Mutating a nanobody against a Mycobacteroides abscessus toprim domain protein

The target was a toprim domain-containing protein from Mycobacteroides abscessus, modelled with this sequence: MTVAGDRPRLYNTLSLWKPVETVAITEGELDAIAAESCGTRAVGVPGATSWQRYFREPFLGYQTVYILADGDEAGIQFANTVASDLPNARIVPMPKGSDVNDFVLREGREALKDRLK

The starting binder was a nanobody of 123 residues: QVQLQESGGGLVQAGGSLRLSCTTSGRTSDIYYISWFRQAPGEEREFVGAIKRSDGSTDYADSVKGRFTISRDNAKNTFYLQMNSLKTEDTAVYYCAAQVRDRETGLISLAYWGQGTQVTVSS

Backbone model:
């Protein structure tokens, strides 16, 4: 629960200032770091309940916002919460039972980039 | 599941106006957003604007705010992009797309696209 005056915030917001055409959203900072290790610009959200509608504003300027969803029910719920506020979003689900880091370790860095096309 | 068809594209002089239509059919109750995108030759596809089915609220890219307006006619299952004060940099193929919830996977995705309609703005 967020304390009054202590708003939820996006992780890795420095990714939003560079002139790129696409960006990824992940559940949490660790998956954003994993995506960035693969060359994918990423911003972390600290879970579905921390997403706020006004977070969408900097994302509306991108051609596509990829939501990298953990391969479980919570990941689907997170991705749908974010996508319902982002008309330019595309959800990219990880395989069942995997998060972004698990996928990259198993399939390699190029496999993640290939799913974002 | 959801089919989209754009129409209304054409040649128009700078400063002029044009209205595009996006007619939807199929499982239209599954739609969260109808969105407009555009793509100029040699460029990547760019978000233009969107209308949320549930409440009719609209969003626009900064490059078109104040000039473009999205509306709908529920009786005709049709969404419109009214383009005013057109500039040559608005020249592109315009696409409508539907963000829907897949009933099998439960995922919301930008899954359905129209074929596109050309808009050319001459100086």

The site centred on a target helix bearing I76, N80, A83, S84 and D85, the following loop of L86, P87 and N88, and a strand bearing A89, I91 and P93. Numbering ran sequentially along each chain, not by an antibody scheme. All structures and binding outcomes came from computation, and none was measured.

At the start, the binder's Y33, F47 and A50 surrounded target P87. In CDR2, binder K52 and D59 formed salt bridges with target D85 and R56, respectively, while CDR3 reached the helix, loop and strand. Each variant was built on the best design so far, called the template.

Benchmarked against the starting design, the Q99->K/I108->L variant ranked higher for predicted binding and became the template. In CDR3, Q99 had hydrogen-bonded to the backbone of target A83 and L86. Lysine kept those bonds, added one to the A89 backbone and lay against P87. Its ammonium group plausibly suited the carbonyl oxygens exposed where the helix ends. Binder L108 reproduced the isoleucine's contacts with target N80, A83 and S84, while binder Y33 lost its packing on target D85. The contacts pointed to the lysine, but neither mutation was tested alone.

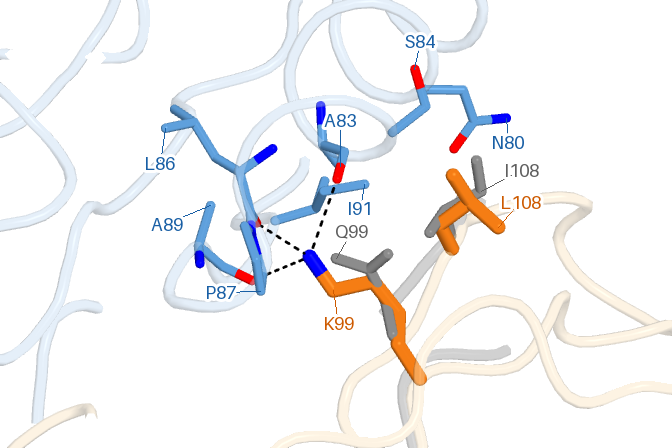
Q99->K/I108->L beside target N80, A83, L86, P87 and A89, with old side chains gray, new ones orange and target residues blue. Dashes in these pictures mark polar contacts in a single prediction; the text goes by what most predictions agree on, which may be fewer bonds.

As a variant of the template, I34->M/K99->H was predicted to be a far weaker binder. I34 in CDR1 had made no lasting target contact, whereas binder K99 had bonded to the backbone of target A83, L86 and A89. Histidine, shorter and mostly neutral, might not reproduce those bonds. The variant could not be placed reliably on the target, so this was an inference from the template.

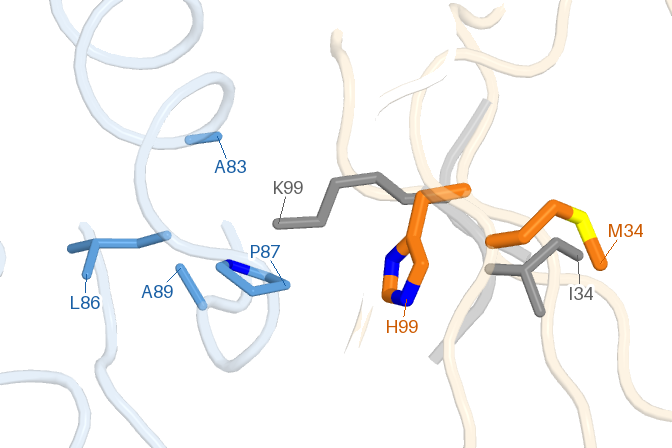
I34->M/K99->H with target A83, L86, P87 and A89.

Introduced into the binder, A50->I/L107->V gave a predicted affinity that was severely compromised. A50 in CDR2 had rested on target P87, and L107 in CDR3 on the hydrophobic patch of target I76, I91 and P93. No dependable complex emerged. Isoleucine may have crowded the proline, or the shorter valine may have fallen short of the patch.

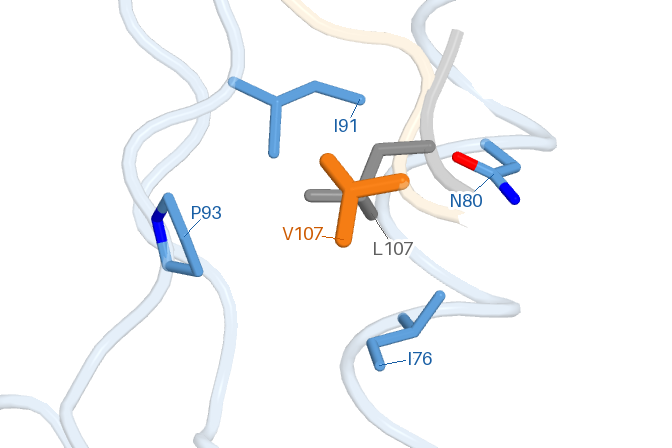
L107->V with target I76, N80, I91 and P93.

In the Y33->Q/R103->T variant, the binder's modelled hold on the target was much weaker, and its position was uncertain. Y33 in CDR1 had hydrogen-bonded to the backbone of target S84 and packed against S84 and P87. Glutamine can donate a hydrogen bond but offers no ring to a proline. That seemed the likelier cause, since R103 in CDR3 had no regular partner on the target.

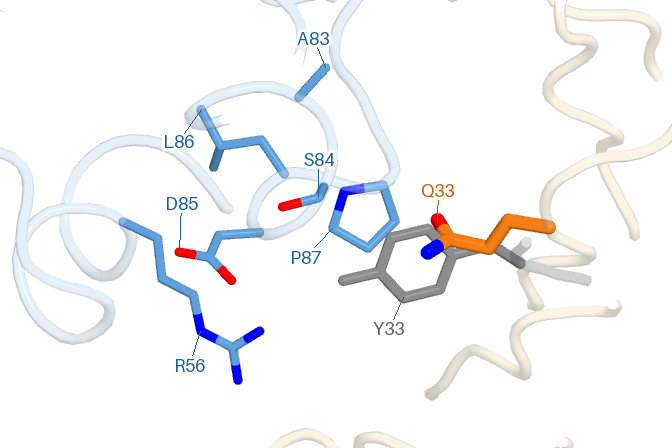
Y33->Q with target R56, S84, D85 and P87.

Once R101->Y/S109->T was introduced, the binder was predicted to bind more tightly, and this variant became the template. The contacts did not explain the gain. At CDR3 position 101, tyrosine only grazed target N80, as arginine had, and neither serine nor threonine at binder position 109 engaged the target consistently. Binder L108 even lost its packing against target N80, although their backbone hydrogen bond remained.

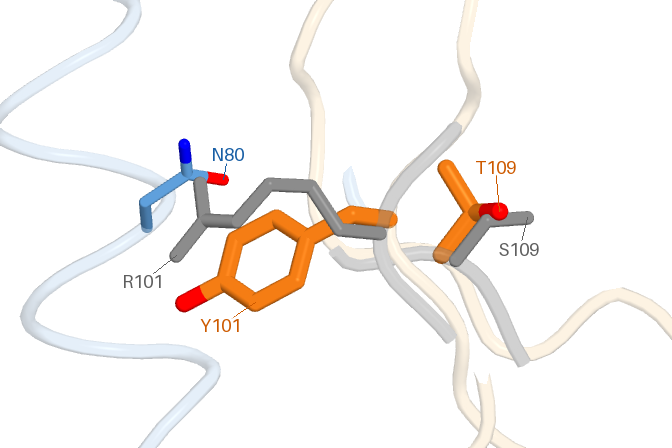
R101->Y/S109->T with target N80.

Benchmarked against the new template, the Y101->H/L108->I variant ranked far lower for predicted binding. Binder Y101 had brushed target N80, and binder L108 had covered target A83 and S84. The mutations brought a smaller, more polar ring and restored the original beta-branched isoleucine, but the complex was too uncertain to show what either did.

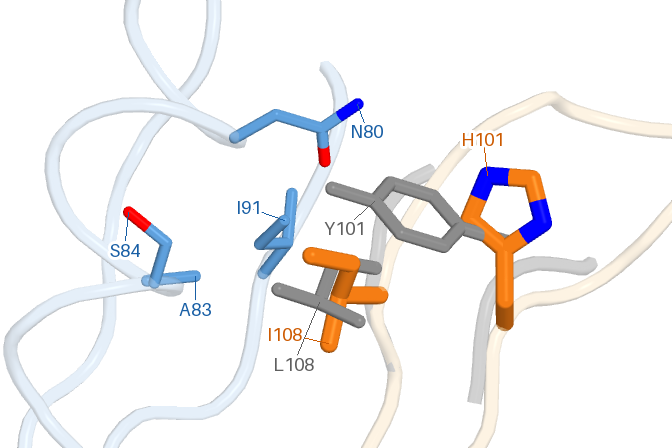
Y101->H/L108->I with target N80, A83, S84 and I91.

As a variant of the template, Y101->R/L108->I was a weaker binder in the prediction. Binder R101 skimmed target N80 like the tyrosine, binder I108 regained packing on N80, and binder K52 gained a salt bridge with target D85, none of which accounted for the decline. This variant differed from the preceding one only at position 101, so alongside I108, arginine appeared better tolerated than histidine. The template kept Y101 and L108.

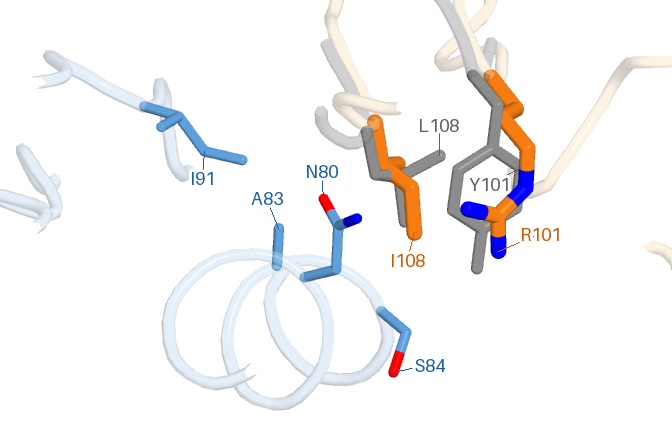
Y101->R/L108->I with target N80, A83, S84 and I91.

Introduced into the binder, K99->Y/L107->Y sharply reduced the computed affinity and left no trustworthy binding geometry. Tyrosine at binder position 99 removed the charged group that had bonded to the target backbone. At 107 it put a bulkier, partly polar ring where leucine had fitted against target I76, I91 and P93. Either could have been responsible.

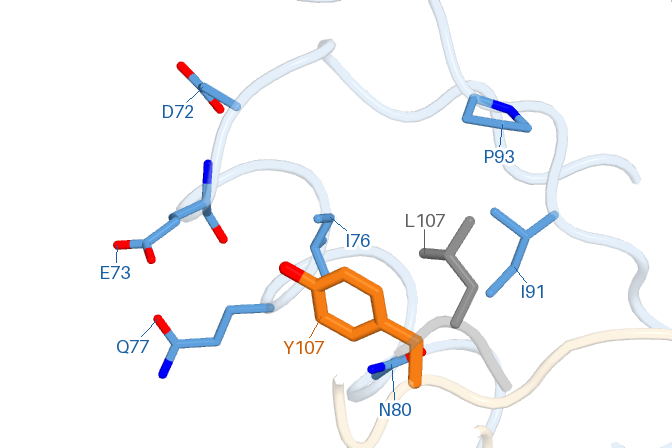
L107->Y, with the variant overlaid on the template's pose, near target I76, N80, I91 and P93.

In the Y33->W/K99->E variant, the binder's predicted hold was far weaker, and its new contacts could not be trusted. Glutamate cannot donate the hydrogen bonds that binder K99 had made to target A83, L86 and A89, and their carbonyls would probably repel it. Tryptophan may also have been too large for the place of binder Y33 against target S84 and P87.

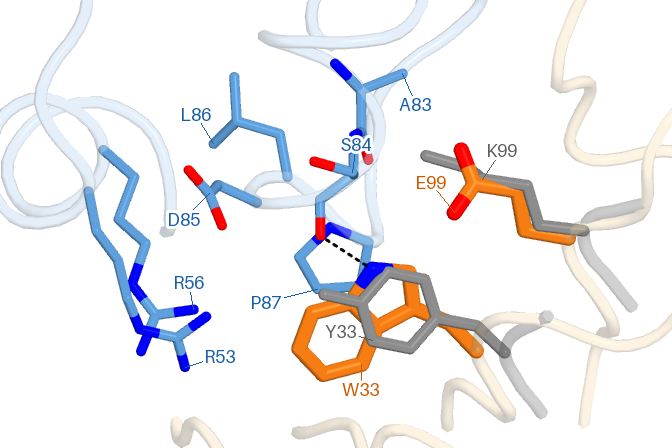
Y33->W/K99->E with target A83, S84, D85, L86 and P87.

With D59->E/Y101->F in place, the binder was expected to bind much more loosely. Binder D59 had formed a salt bridge with target R56, and binder Y101 had lightly touched target N80. Both mutations were conservative, one adding a methylene and the other removing a hydroxyl, yet no convincing complex resulted. The salt bridge may have depended on side-chain length, though a role for the hydroxyl could not be excluded.

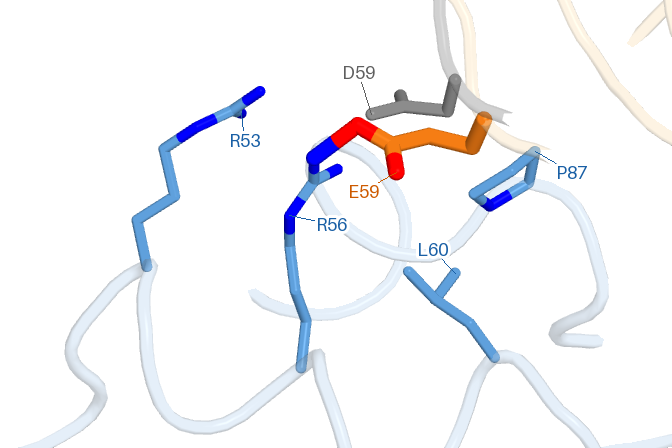
D59->E with target R53, R56, L60 and P87.

Benchmarked against the template, the K99->L/Y101->I variant ranked far lower for computed binding and had no settled placement. Leucine retained some of the hydrocarbon bulk of binder K99 but had no side-chain donor for the target backbone, which suggested that the lysine's tip mattered. The effect of losing the binder's ring near target N80 could not be separated from this.

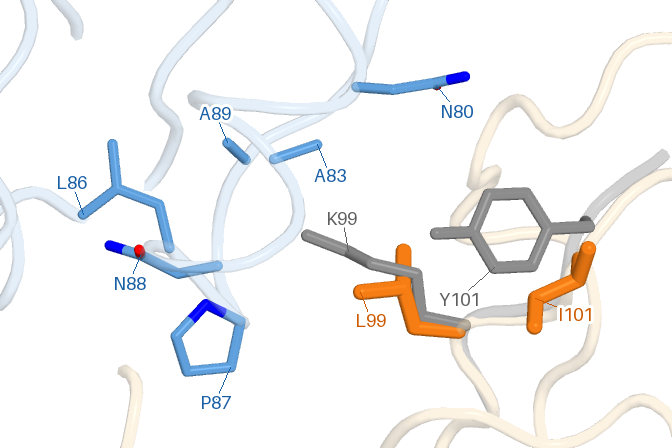
K99->L/Y101->I, overlaid on the template's pose, with target N80, A83, L86, P87 and A89.

As a variant of the template, Y33->L/S35->D was modelled as a much weaker binder, with an unresolved orientation. Both CDR1 residues had bordered target P87, Y33 closely and S35 only marginally. Leucine gave up the aromatic ring and the hydroxyl, while aspartate may have placed a poorly solvated charge beside the nonpolar proline.

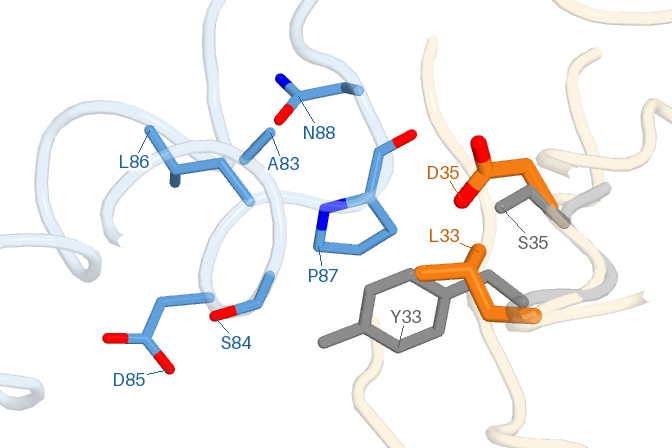
Y33->L/S35->D, overlaid on the template's pose, with target S84, P87 and N88.

Introduced into the binder, S35->Y/L107->W gave a greatly compromised predicted affinity. Both mutations added considerable bulk, one where the binder's serine had sat at the edge of target P87, the other where its leucine had met target I76, I91 and P93. Crowding was a reasonable explanation, although there was no reliable structure to confirm it.

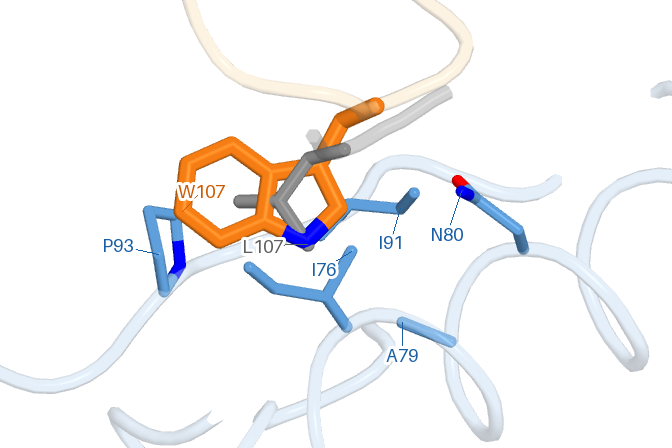
L107->W with target I76, A79, N80, I91 and P93.

In the Y33->I/D59->N variant, the binder's computed hold was much weaker, and no clear binding mode appeared. Isoleucine lacked the flat ring and hydroxyl that binder Y33 had presented to target S84 and P87. Asparagine kept the size of binder D59 but not the charge that had paired with target R56. Either loss could have contributed.

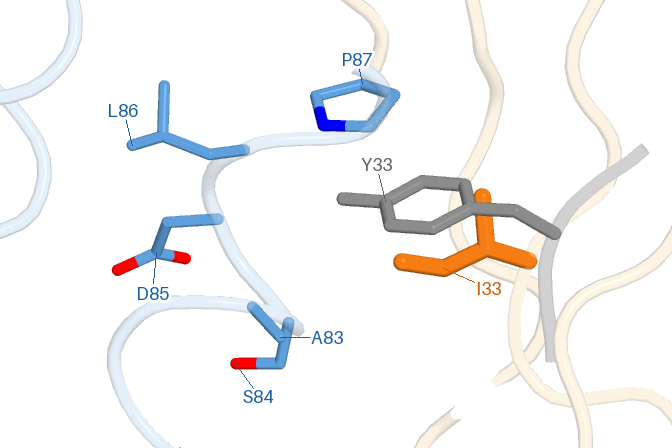
Y33->I with target A83, S84, D85, L86 and P87.

Once K52->A/T105->P was introduced, the binder was predicted to bind far more loosely, without a well-defined pose. K52 in CDR2 had lain near the like-charged target R53, so removing it might have relieved repulsion. Any such benefit was outweighed. Proline may have distorted CDR3 where T105 had grazed target I76, just ahead of the binder's contacting residues G106 to L108, or the lysine may have been useful despite its neighbour.

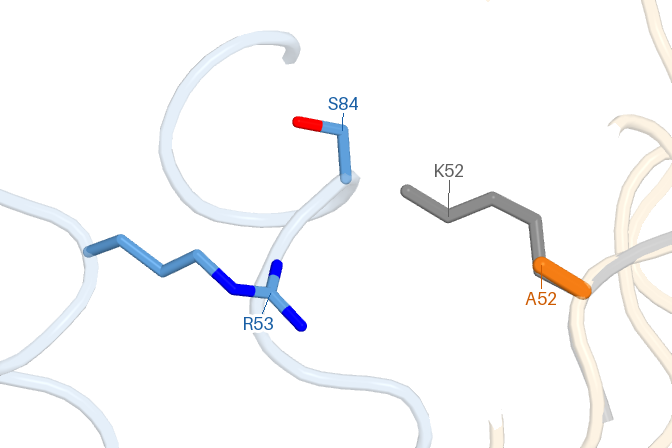
K52->A, with the variant overlaid on the template's pose, near target R53 and S84.

Benchmarked against the template, the S35->R/L108->N variant ranked much lower for predicted binding and could not be positioned with confidence. Arginine probably needed more room than binder S35 had occupied beside target P87. Asparagine could in principle keep the backbone bond from binder position 108 to target N80, but it offered a polar surface where leucine had covered target A83 and S84.

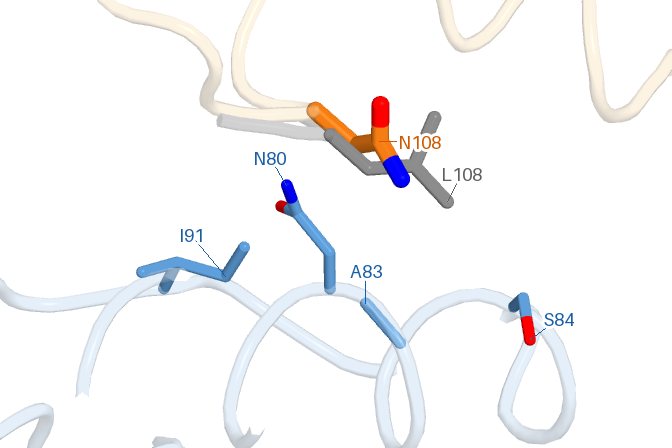
L108->N with target N80, A83, S84 and I91.

As a variant of the template, S35->Y/D59->V was expected to be a far weaker binder, and its modelled contacts were unreliable. Tyrosine again replaced the binder's small serine next to target P87, and valine could not form the salt bridge to target R56. Crowding, the lost charge pair or both could have explained the drop.

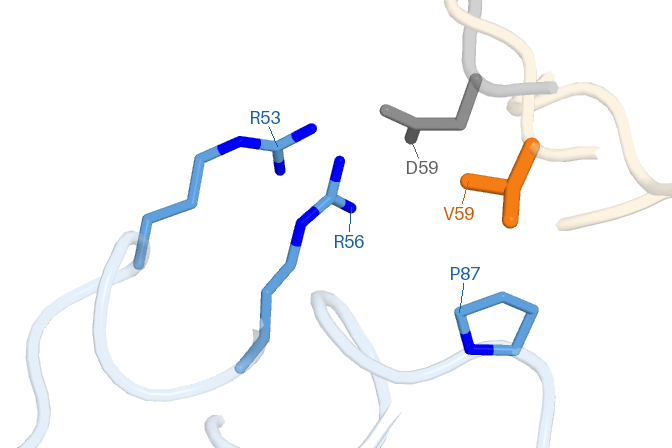
D59->V with target R53, R56 and P87.

Introduced into the binder, S57->D/L110->Y gave a greatly improved predicted affinity, and both mutations were kept. In CDR3, L110 had leaned on target R90, whereas tyrosine hydrogen-bonded to the backbone of target P87. In CDR2, S57 had made no consistent contact, while aspartate just reached target R53, where its negative charge may have eased the repulsion from binder K52. Packing against target P87 was also gained by binder D59 and lost by binder K99. The new hydrogen bond and the charge match were both plausible causes, and neither was isolated.

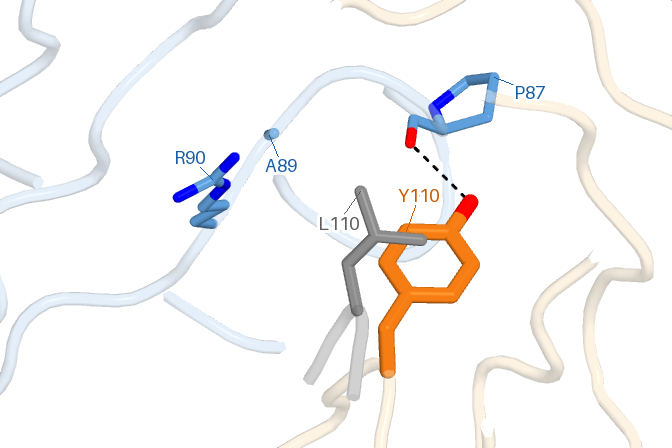
L110->Y with target P87, A89 and R90.

The best design overall carried S57->D/Q99->K/R101->Y/I108->L/S109->T/L110->Y and ranked far above the start for predicted binding, with a confidently modelled interface. Its sequence was: QVQLQESGGGLVQAGGSLRLSCTTSGRTSDIYYISWFRQAPGEEREFVGAIKRSDGDTDYADSVKGRFTISRDNAKNTFYLQMNSLKTEDTAVYYCAAKVYDRETGLLTYAYWGQGTQVTVSS

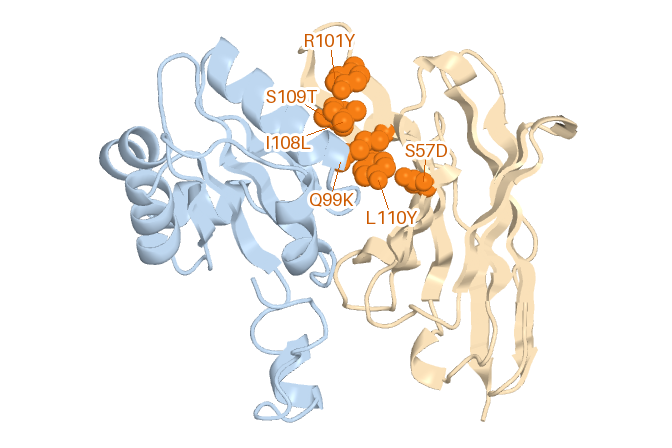
The whole final complex, with the target pale blue, the binder pale orange and side chains that differ from the start as orange spheres.

Taken together, the predictions favored a binder that hydrogen-bonded to the target's exposed backbone from A83 to A89 while enclosing P87. On the binder, this meant lysine at 99 and tyrosines at 33 and 110, with F47 and a small A50 against the proline. They also favored binder aspartates at 59, paired with target R56, and more tentatively at 57, near target R53. In CDR3, medium-sized hydrophobic side chains suited the surface, with L107 on target I76, I91 and P93 and L108 on target A83 and S84. Target N80 was held by the backbone of binder G106 and L108 and by packing from binder Y101. Binder Y32 on target S84 and framework E46 bonded to target Q63 completed the interface.

The predictions disfavored variants that replaced binder K99, Y33 or D59, resized L107, made position 108 polar, enlarged A50, put bulk or charge at 35, or combined the loss of K52 with a proline at 105. Because every variant carried two mutations, each preference at a single position remained an inference.